# Reading a nanobody interface with YhbY

The target is YhbY, a ribosome assembly RNA-binding protein from a Marinimicrobia bacterium.

Target sequence: MEINSKQKQLLKGVAHNTKPSIIIGKDGLTPGTLQSIKKALESKELIKIKFNAFKDSKNELAKNIELETKSSIISKIGNVFIYFRQNPDIEKRKYFLDKEI

Its site combines a helical face (Lys6, Gln7, Gln9, Leu10, Leu11, Val14) with a short strand (Tyr95, Phe96, Leu97) and the flanking loop residues Arg93, Lys94 and Asp98. The binder is a 121-residue nanobody that meets this site through its CDR3 loop.

Starting design: QVQLQESGGGLEQPGGSLRLSCATSGVTADIDSIGWYRQAPGKQRELVATFLRGGRIKYADFVEGRFTISRDNAKNTVYLQMNGLRPEDTAVYYCHALLDYPDYGIYIPYWGQGTQVTVSS

In silico complex, binder last:
Amino acid sequence: MEINSKQKQLLKGVAHNTKPSIIIGKDGLTPGTLQSIKKALESKELIKIKFNAFKDSKNELAKNIELETKSSIISKIGNVFIYFRQNPDIEKRKYFLDKEI
Amino acid sequence: QVQLQESGGGLEQPGGSLRLSCATSGVTADIDSIGWYRQAPGKQRELVATFLRGGRIKYADFVEGRFTISRDNAKNTVYLQMNGLRPEDTAVYYCHALLDYPDYGIYIPYWGQGTQVTVSS
């Protein structure tokens, strides 16, 4: 799924006042943390992940999360990354992307 | 910033009435739908009533004519008049708007923070 730069800017604005759904602490990106991220994406589609640890490697970890969860990084602000993934179940989707413009 | 602010919730007796308000601000996109959802403890959020494009209105089957959605465009406010309240209507009621951003090719949902409606048993 491709998300263009204008869509990312709107999604960043929508996420601005939300609190992080996931916080990456000293234990890092564990299988349990990945499952928590996948569940948050499934329920909210648009989430924030905050890095309280691994700040020097946060960009690499953020990319790994994107790959492992099949989500898209919308934006980063300091140690906070915004991710988006539409629910594969169309009836559970909250955000809708036009297929034809 | 798009904001939806609900008010008018509270405690009522069975058969009573409440009027919910949703004040909207910051809307610069077309409204695809705007209305009300509710969520009772342990249940999924469900549609109550909504305006659709073209001025059409949709009510959930459980409303059974007891609730009426209305709007005042001069005040940017959508209302839910709730009559004949039942204990099963107890829930948090959320204002929801789906905004159409055609230049961006995306529809974005916005939610209020919710207002509690409690109907005593």
């Amino acid at each position: 799924m491709e998300i263009n730069s204008k869509q990312k800017q709107l999604l960043k604005g929508v996420a601005h006042n939300t609190k992080p759904s996931i916080i990456i602490g000293k234990d890092g990106l564990t299988p349990g943390t990945l499952q928590s991220i996948k569940k948050a994406l499934e329920s909210k589609e648009l989430i924030k992940i905050k890095f309280n640890a691994f700040k020097d490697s946060k960009n690499e970890l953020a990319k790994n999360i994107e790959l492992e969860t099949k989500s898209s990084i919308i934006s980063k602000i300091g140690n906070v990354f915004i991710y988006f993934r539409q629910n594969p179940d169309i009836e559970k989707r909250k955000y809708f992307l036009d297929k034809e413009i | 910033q798009v904001q939806l602010q609900e008010s008018g919730g509270g405690l009522e007796q069975p058969g009573g009435s409440l009027r919910l308000s949703c004040a909207t601000s910051g809307v610069t996109a077309d409204i695809d739908s705007i209305g009300w959802y509710r969520q009772a403890p342990g249940k999924q959020r469900e549609l109550v009533a909504t305006f659709l494009r073209g001025g059409r209105i949709k009510y959930a089957d459980f409303v059974e004519g007891r609730f009426t959605i209305s709007r005042d465009n001069a005040k940017n406010t959508v209302y839910l008049q709730m009559n004949g309240l039942r204990p099963e209507d107890t829930a948090v009621y959320y204002c929801h708007a789906l905004l159409d951003y055609p230049d961006y090719g995306i529809y974005i949902p916005y939610w209020g923070q919710g207002t509690q409606v409690t109907v005593s048993s």

Residues are numbered sequentially along each chain, without an antibody numbering scheme. All structures and binding outcomes here are computed, and none is measured. Each variant is compared with the template, the best design so far.

## CDR3 along the target helix

What does Ile108Leu do to the starting design?

Prediction: The modelled interaction gets weaker. Binder Ile108 rests against target Leu10, Val14 and Tyr95, whereas the leucine variant cannot be placed reliably on the target. Leucine is just as hydrophobic but branches farther from the backbone, so shape probably matters here.

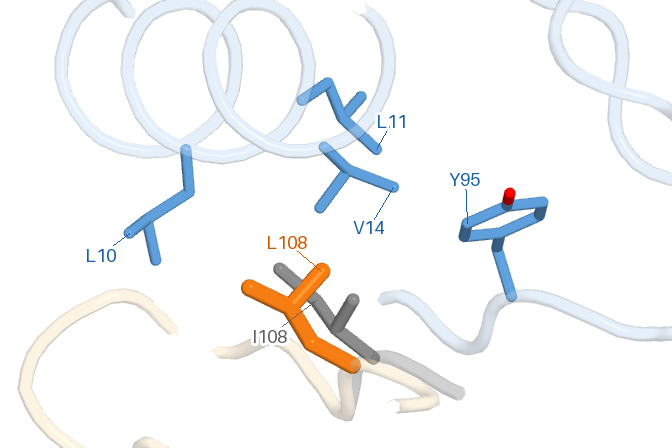
Ile108Leu near target Leu10, Leu11, Val14 and Tyr95, with the old side chain gray, the new one orange and target residues blue. Only one of the repeated predictions is pictured each time, with dashes for its possible hydrogen bonds; the text goes by what most predictions agree on, which may be fewer bonds.

How does Asp103Glu affect binding?

Prediction: Predicted affinity decreases. Binder Asp103 only grazes target Lys6. Glutamate keeps the negative charge and adds reach, yet the complex becomes uncertain. So faint an original contact does not explain the loss.

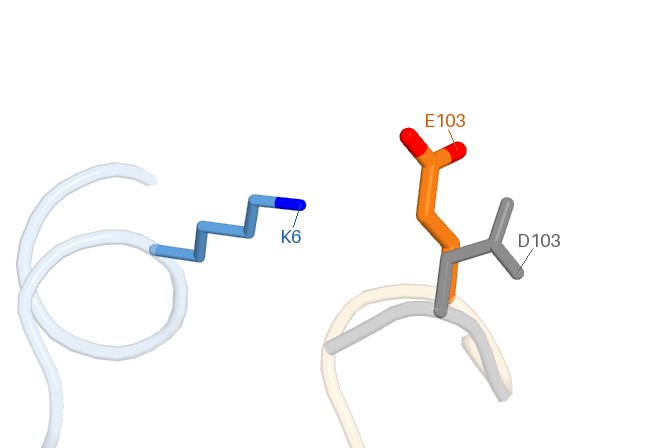
Asp103Glu beside target Lys6.

What follows from Tyr104Asp?

Prediction: Predicted binding is weaker. Binder Tyr104 lies against target Lys6 and Leu10 and makes a backbone hydrogen bond to Gln7. With aspartate, no dependable arrangement emerges. A small, charged group probably cannot replace the ring's broad surface, even with a lysine nearby.

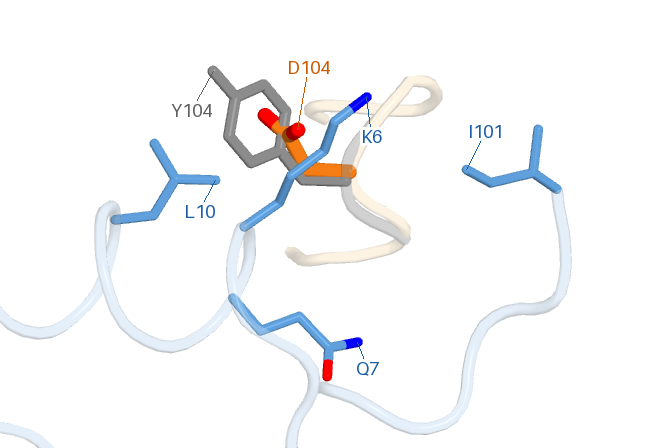
Tyr104Asp with target Lys6, Gln7, Leu10 and Ile101.

## The middle of CDR3

How does the design respond to Ile106Phe?

Prediction: The modelled interaction weakens. Binder Ile106 nestles against target Leu11 and Leu97, bridging helix and strand. Phenylalanine leaves the binding mode unresolved, perhaps because a flat, rigid ring fits this nonpolar space less well.

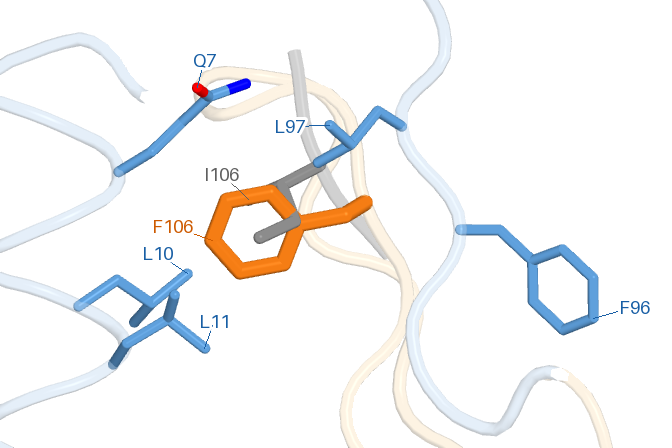
Ile106Phe among target Gln7, Leu10, Leu11, Phe96 and Leu97.

What is the effect of Tyr104Arg?

Prediction: Predicted affinity decreases. The binder gives up the ring that covers target Lys6 and Leu10, and its placement becomes unreliable. Since both charges fare poorly here, the likely common cause is the loss of aromatic packing.

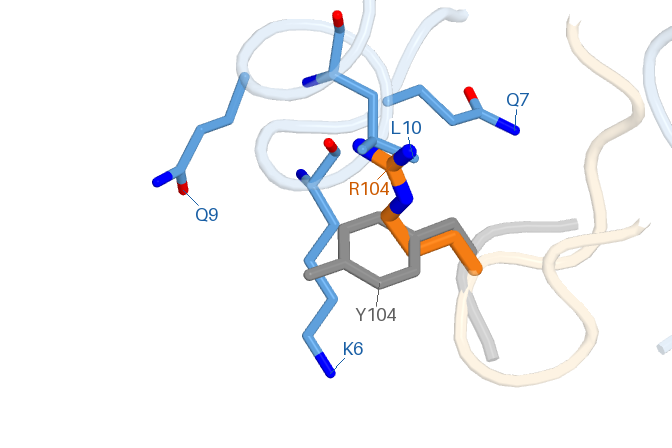
Tyr104Arg laid onto the template's pose, with target Lys6, Gln7, Gln9 and Leu10.

What happens with Gly105His?

Prediction: Binding is predicted to be weaker. Binder Gly105 hydrogen-bonds through its backbone to target Gln7 and to the backbone of target Asp98. The histidine variant has no well-defined complex. A side chain may obstruct this close approach or restrict the bend that glycine allows.

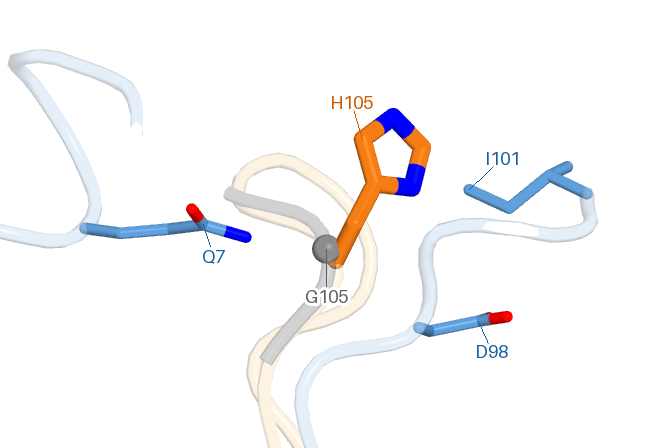
Gly105His near target Gln7, Asp98 and Ile101.

And Gly105Leu, at the same position?

Prediction: The modelled interaction gets weaker, with no trustworthy geometry to show the bonds to target Gln7 and Asp98 surviving. Polar and nonpolar replacements behave alike, suggesting that glycine's smallness or flexibility is what counts.

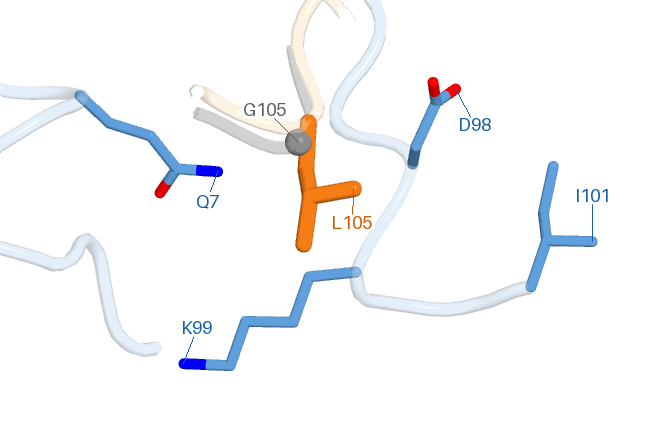
Gly105Leu near target Gln7, Asp98, Lys99 and Ile101.

Where does Ile106Tyr lead?

Prediction: Predicted binding is weaker. Isoleucine's fit against target Leu11 and Leu97 gives way to an uncertain complex. Tyrosine probably shares phenylalanine's shape problem, and it also brings a hydroxyl to a greasy spot.

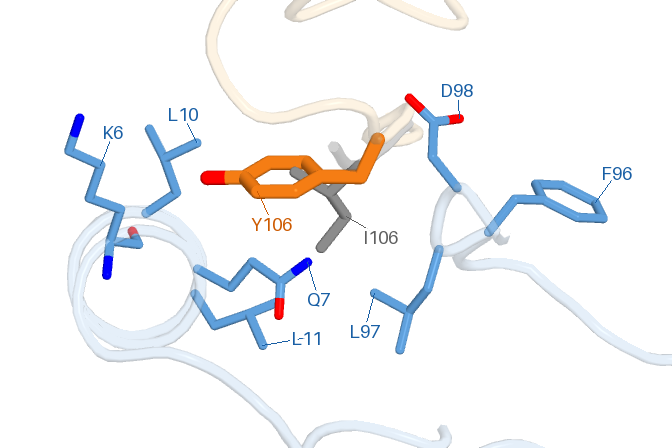
Ile106Tyr laid onto the template's pose, with target Lys6, Gln7, Leu10, Leu11, Phe96, Leu97 and Asp98.

How does Ile106Asn compare with the template?

Prediction: Predicted affinity decreases, and the binder's position is again in doubt. Asparagine avoids the bulk of a ring, but its polar amide is presumably a poor partner for target Leu11 and Leu97.

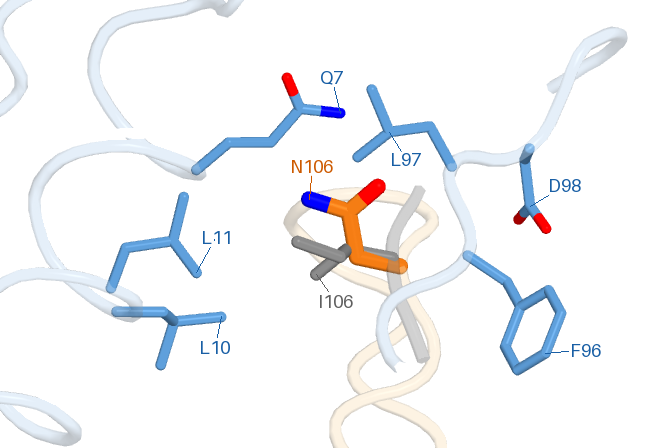
Ile106Asn laid onto the template's pose, with target Gln7, Leu10, Leu11, Phe96, Leu97 and Asp98.

## The target strand and the bend of CDR3

What does Leu98Phe do?

Prediction: The modelled interaction gets weaker. Binder Leu98 leans on target Phe96. Two aromatic rings can pack well together, but this variant yields no convincing complex, possibly because the larger side chain lacks room. The starting design remains the template.

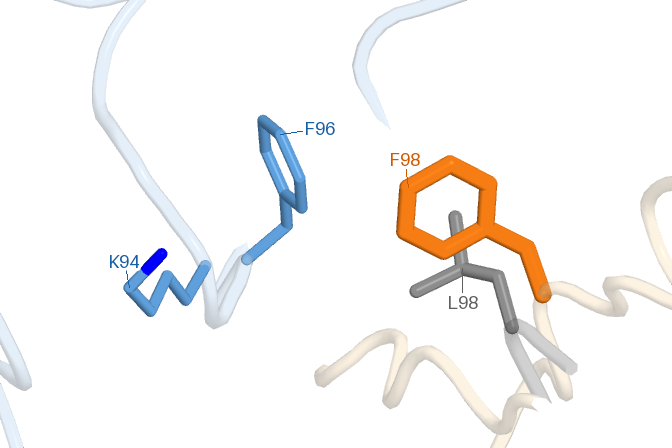
Leu98Phe beside target Lys94 and Phe96.

What comes of Pro102Ala?

Prediction: Predicted binding is stronger, and this variant becomes the template. Neither proline nor alanine at binder position 102 keeps a lasting contact with the target, so contacts do not explain the gain. Removing proline's backbone constraint may help CDR3 settle into place.

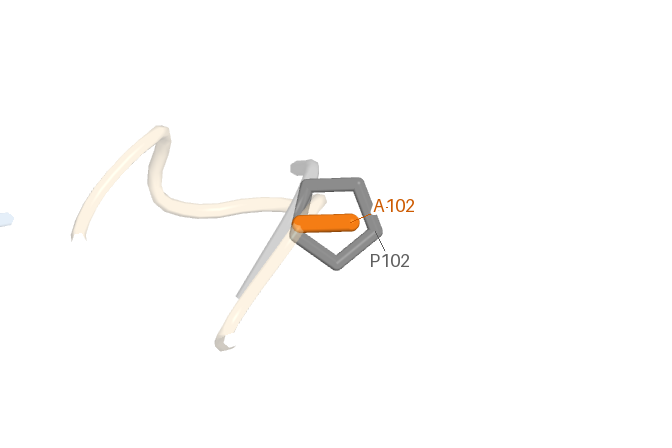
Pro102Ala, with no target residue close enough to be drawn.

How does Tyr107Lys change the interaction?

Prediction: Predicted affinity increases, and the edit joins Ala102 in the template. Like the tyrosine, binder Lys107 touches target Phe96 and forms a backbone-to-backbone hydrogen bond with it. Elsewhere, binder Ile106 now reaches target Gln7, and binder Tyr110 meets target Val14. The ring appears dispensable, and a flexible side chain may let neighbouring residues sit closer.

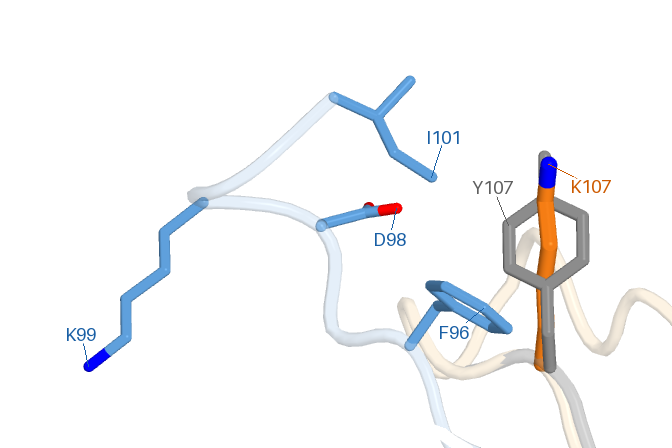
Tyr107Lys with target Phe96, Asp98, Lys99 and Ile101.

## The helix face and the Lys94 edge

What is the result of Ile106Val?

Prediction: The modelled interaction gets much weaker. Binder Ile106 touches target Gln7, Leu11 and Leu97. Valine keeps Leu97 and picks up Leu10 but lets go of Gln7 and Leu11, while binder Tyr110 loses target Val14. Valine is only one carbon smaller, so together with the aromatic and polar variants, this suggests a space closely matched to isoleucine.

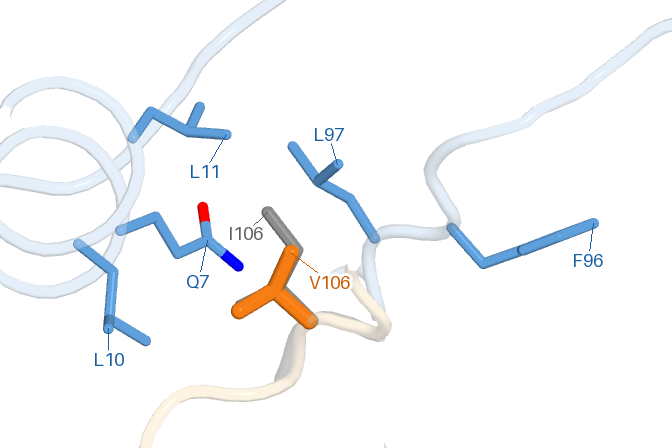
Ile106Val among target Gln7, Leu10, Leu11, Phe96 and Leu97.

How does Pro109Phe fare?

Prediction: Predicted affinity is essentially unchanged, and the template is kept. Binder Pro109 sits against target Lys94 and Tyr95. Phenylalanine stays on Lys94, leaves Tyr95 and, having the backbone NH that proline lacks, hydrogen-bonds to the Lys94 backbone.

The rest of the loop shifts too. Binder Tyr104 gains target Gln9 but loses its hydrogen bond to Gln7, binder Ile106 gains target Leu10, binder Ile108 trades target Leu10 for Lys94, and binder Lys107 stops packing against target Phe96. Gains and losses seem to cancel.

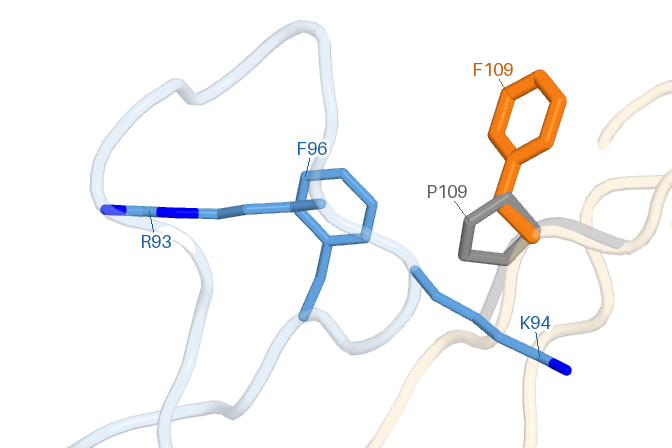
Pro109Phe with target Arg93, Lys94 and Phe96, the old binder laid onto the new pose.

What does Tyr101Pro do to the interface?

Prediction: Predicted binding is far weaker. Binder Tyr101 covers target Leu10, which proline scarcely reaches. Binder Asp103 gains a backbone hydrogen bond to target Lys6, but binder Tyr110 loses target Val14. Both the missing aromatic surface and a stiffer backbone could contribute.

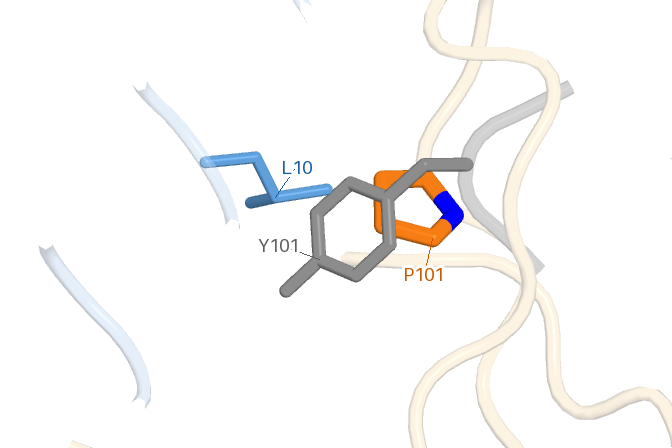
Tyr101Pro beside target Leu10.

What is the outcome of Pro109Ser?

Prediction: The modelled interaction gets stronger, and this variant becomes the template. Binder Ser109 gives up proline's contact with target Tyr95 but stays against Lys94, making the backbone-to-backbone hydrogen bond and further hydrogen bonding to that residue. Binder residues 104, 106, 107 and 108 change partners just as they do with phenylalanine. Freeing the backbone NH is therefore probably not the whole reason, and serine's small size or added hydrogen bonding may make the difference.

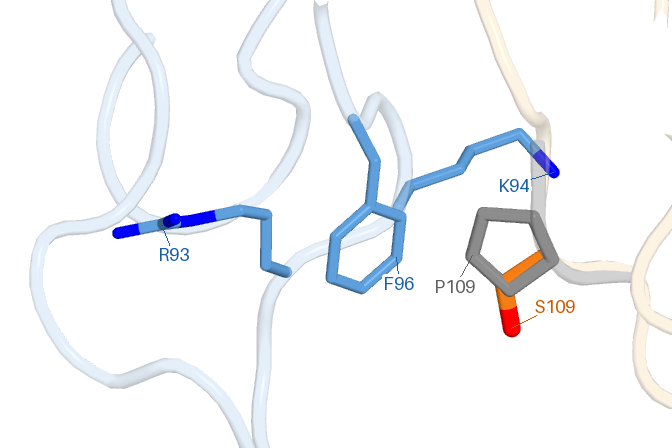
Pro109Ser with target Arg93, Lys94 and Phe96, the old binder laid onto the new pose.

## The whole interface

The best design carries Pro102Ala, Tyr107Lys and Pro109Ser. Its predicted binding is far stronger than that of the starting design, and its interface is modelled with confidence.

Final design: QVQLQESGGGLEQPGGSLRLSCATSGVTADIDSIGWYRQAPGKQRELVATFLRGGRIKYADFVEGRFTISRDNAKNTVYLQMNGLRPEDTAVYYCHALLDYADYGIKISYWGQGTQVTVSS

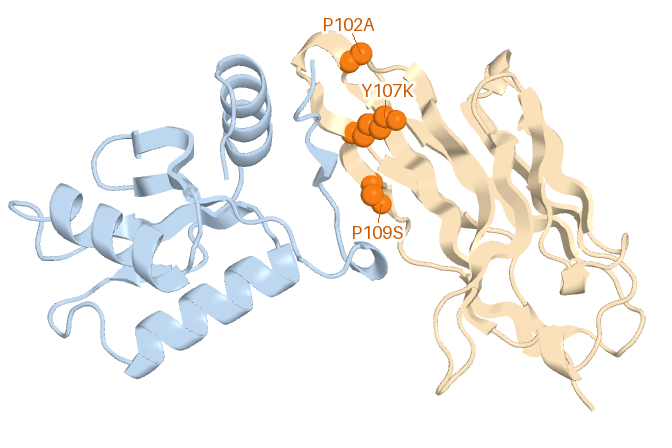
The whole final complex, with the target pale blue, the binder pale orange and the side chains that differ from the start as orange spheres.

## What YhbY wants from a binder

The predictions favor a CDR3 that follows the target strand with its backbone while covering the helix with nonpolar side chains. Binder Gly105, Lys107 and Ser109 hydrogen-bond to the backbones of target Asp98, Phe96 and Lys94, respectively. Glycine is preferred at 105, lysine outperforms tyrosine at 107, and small, polar serine is the best residue tried at 109.

For packing, they favor binder tyrosines at 101 and 104 over target Leu10, and isoleucine at 106 among target Leu10, Leu11 and Leu97. Binder Ile108 is worth keeping against target Lys94 and Tyr95, as is binder Leu98 against target Phe96. Away from the contact surface, alanine is preferred to proline at binder position 102.

The models argue against charge at binder position 104, bulk at 98 or 105, proline at 101, and aromatic, polar or shorter side chains at 106. Even conservative edits call for caution, since Asp103Glu, Ile106Val and Ile108Leu all decrease predicted affinity.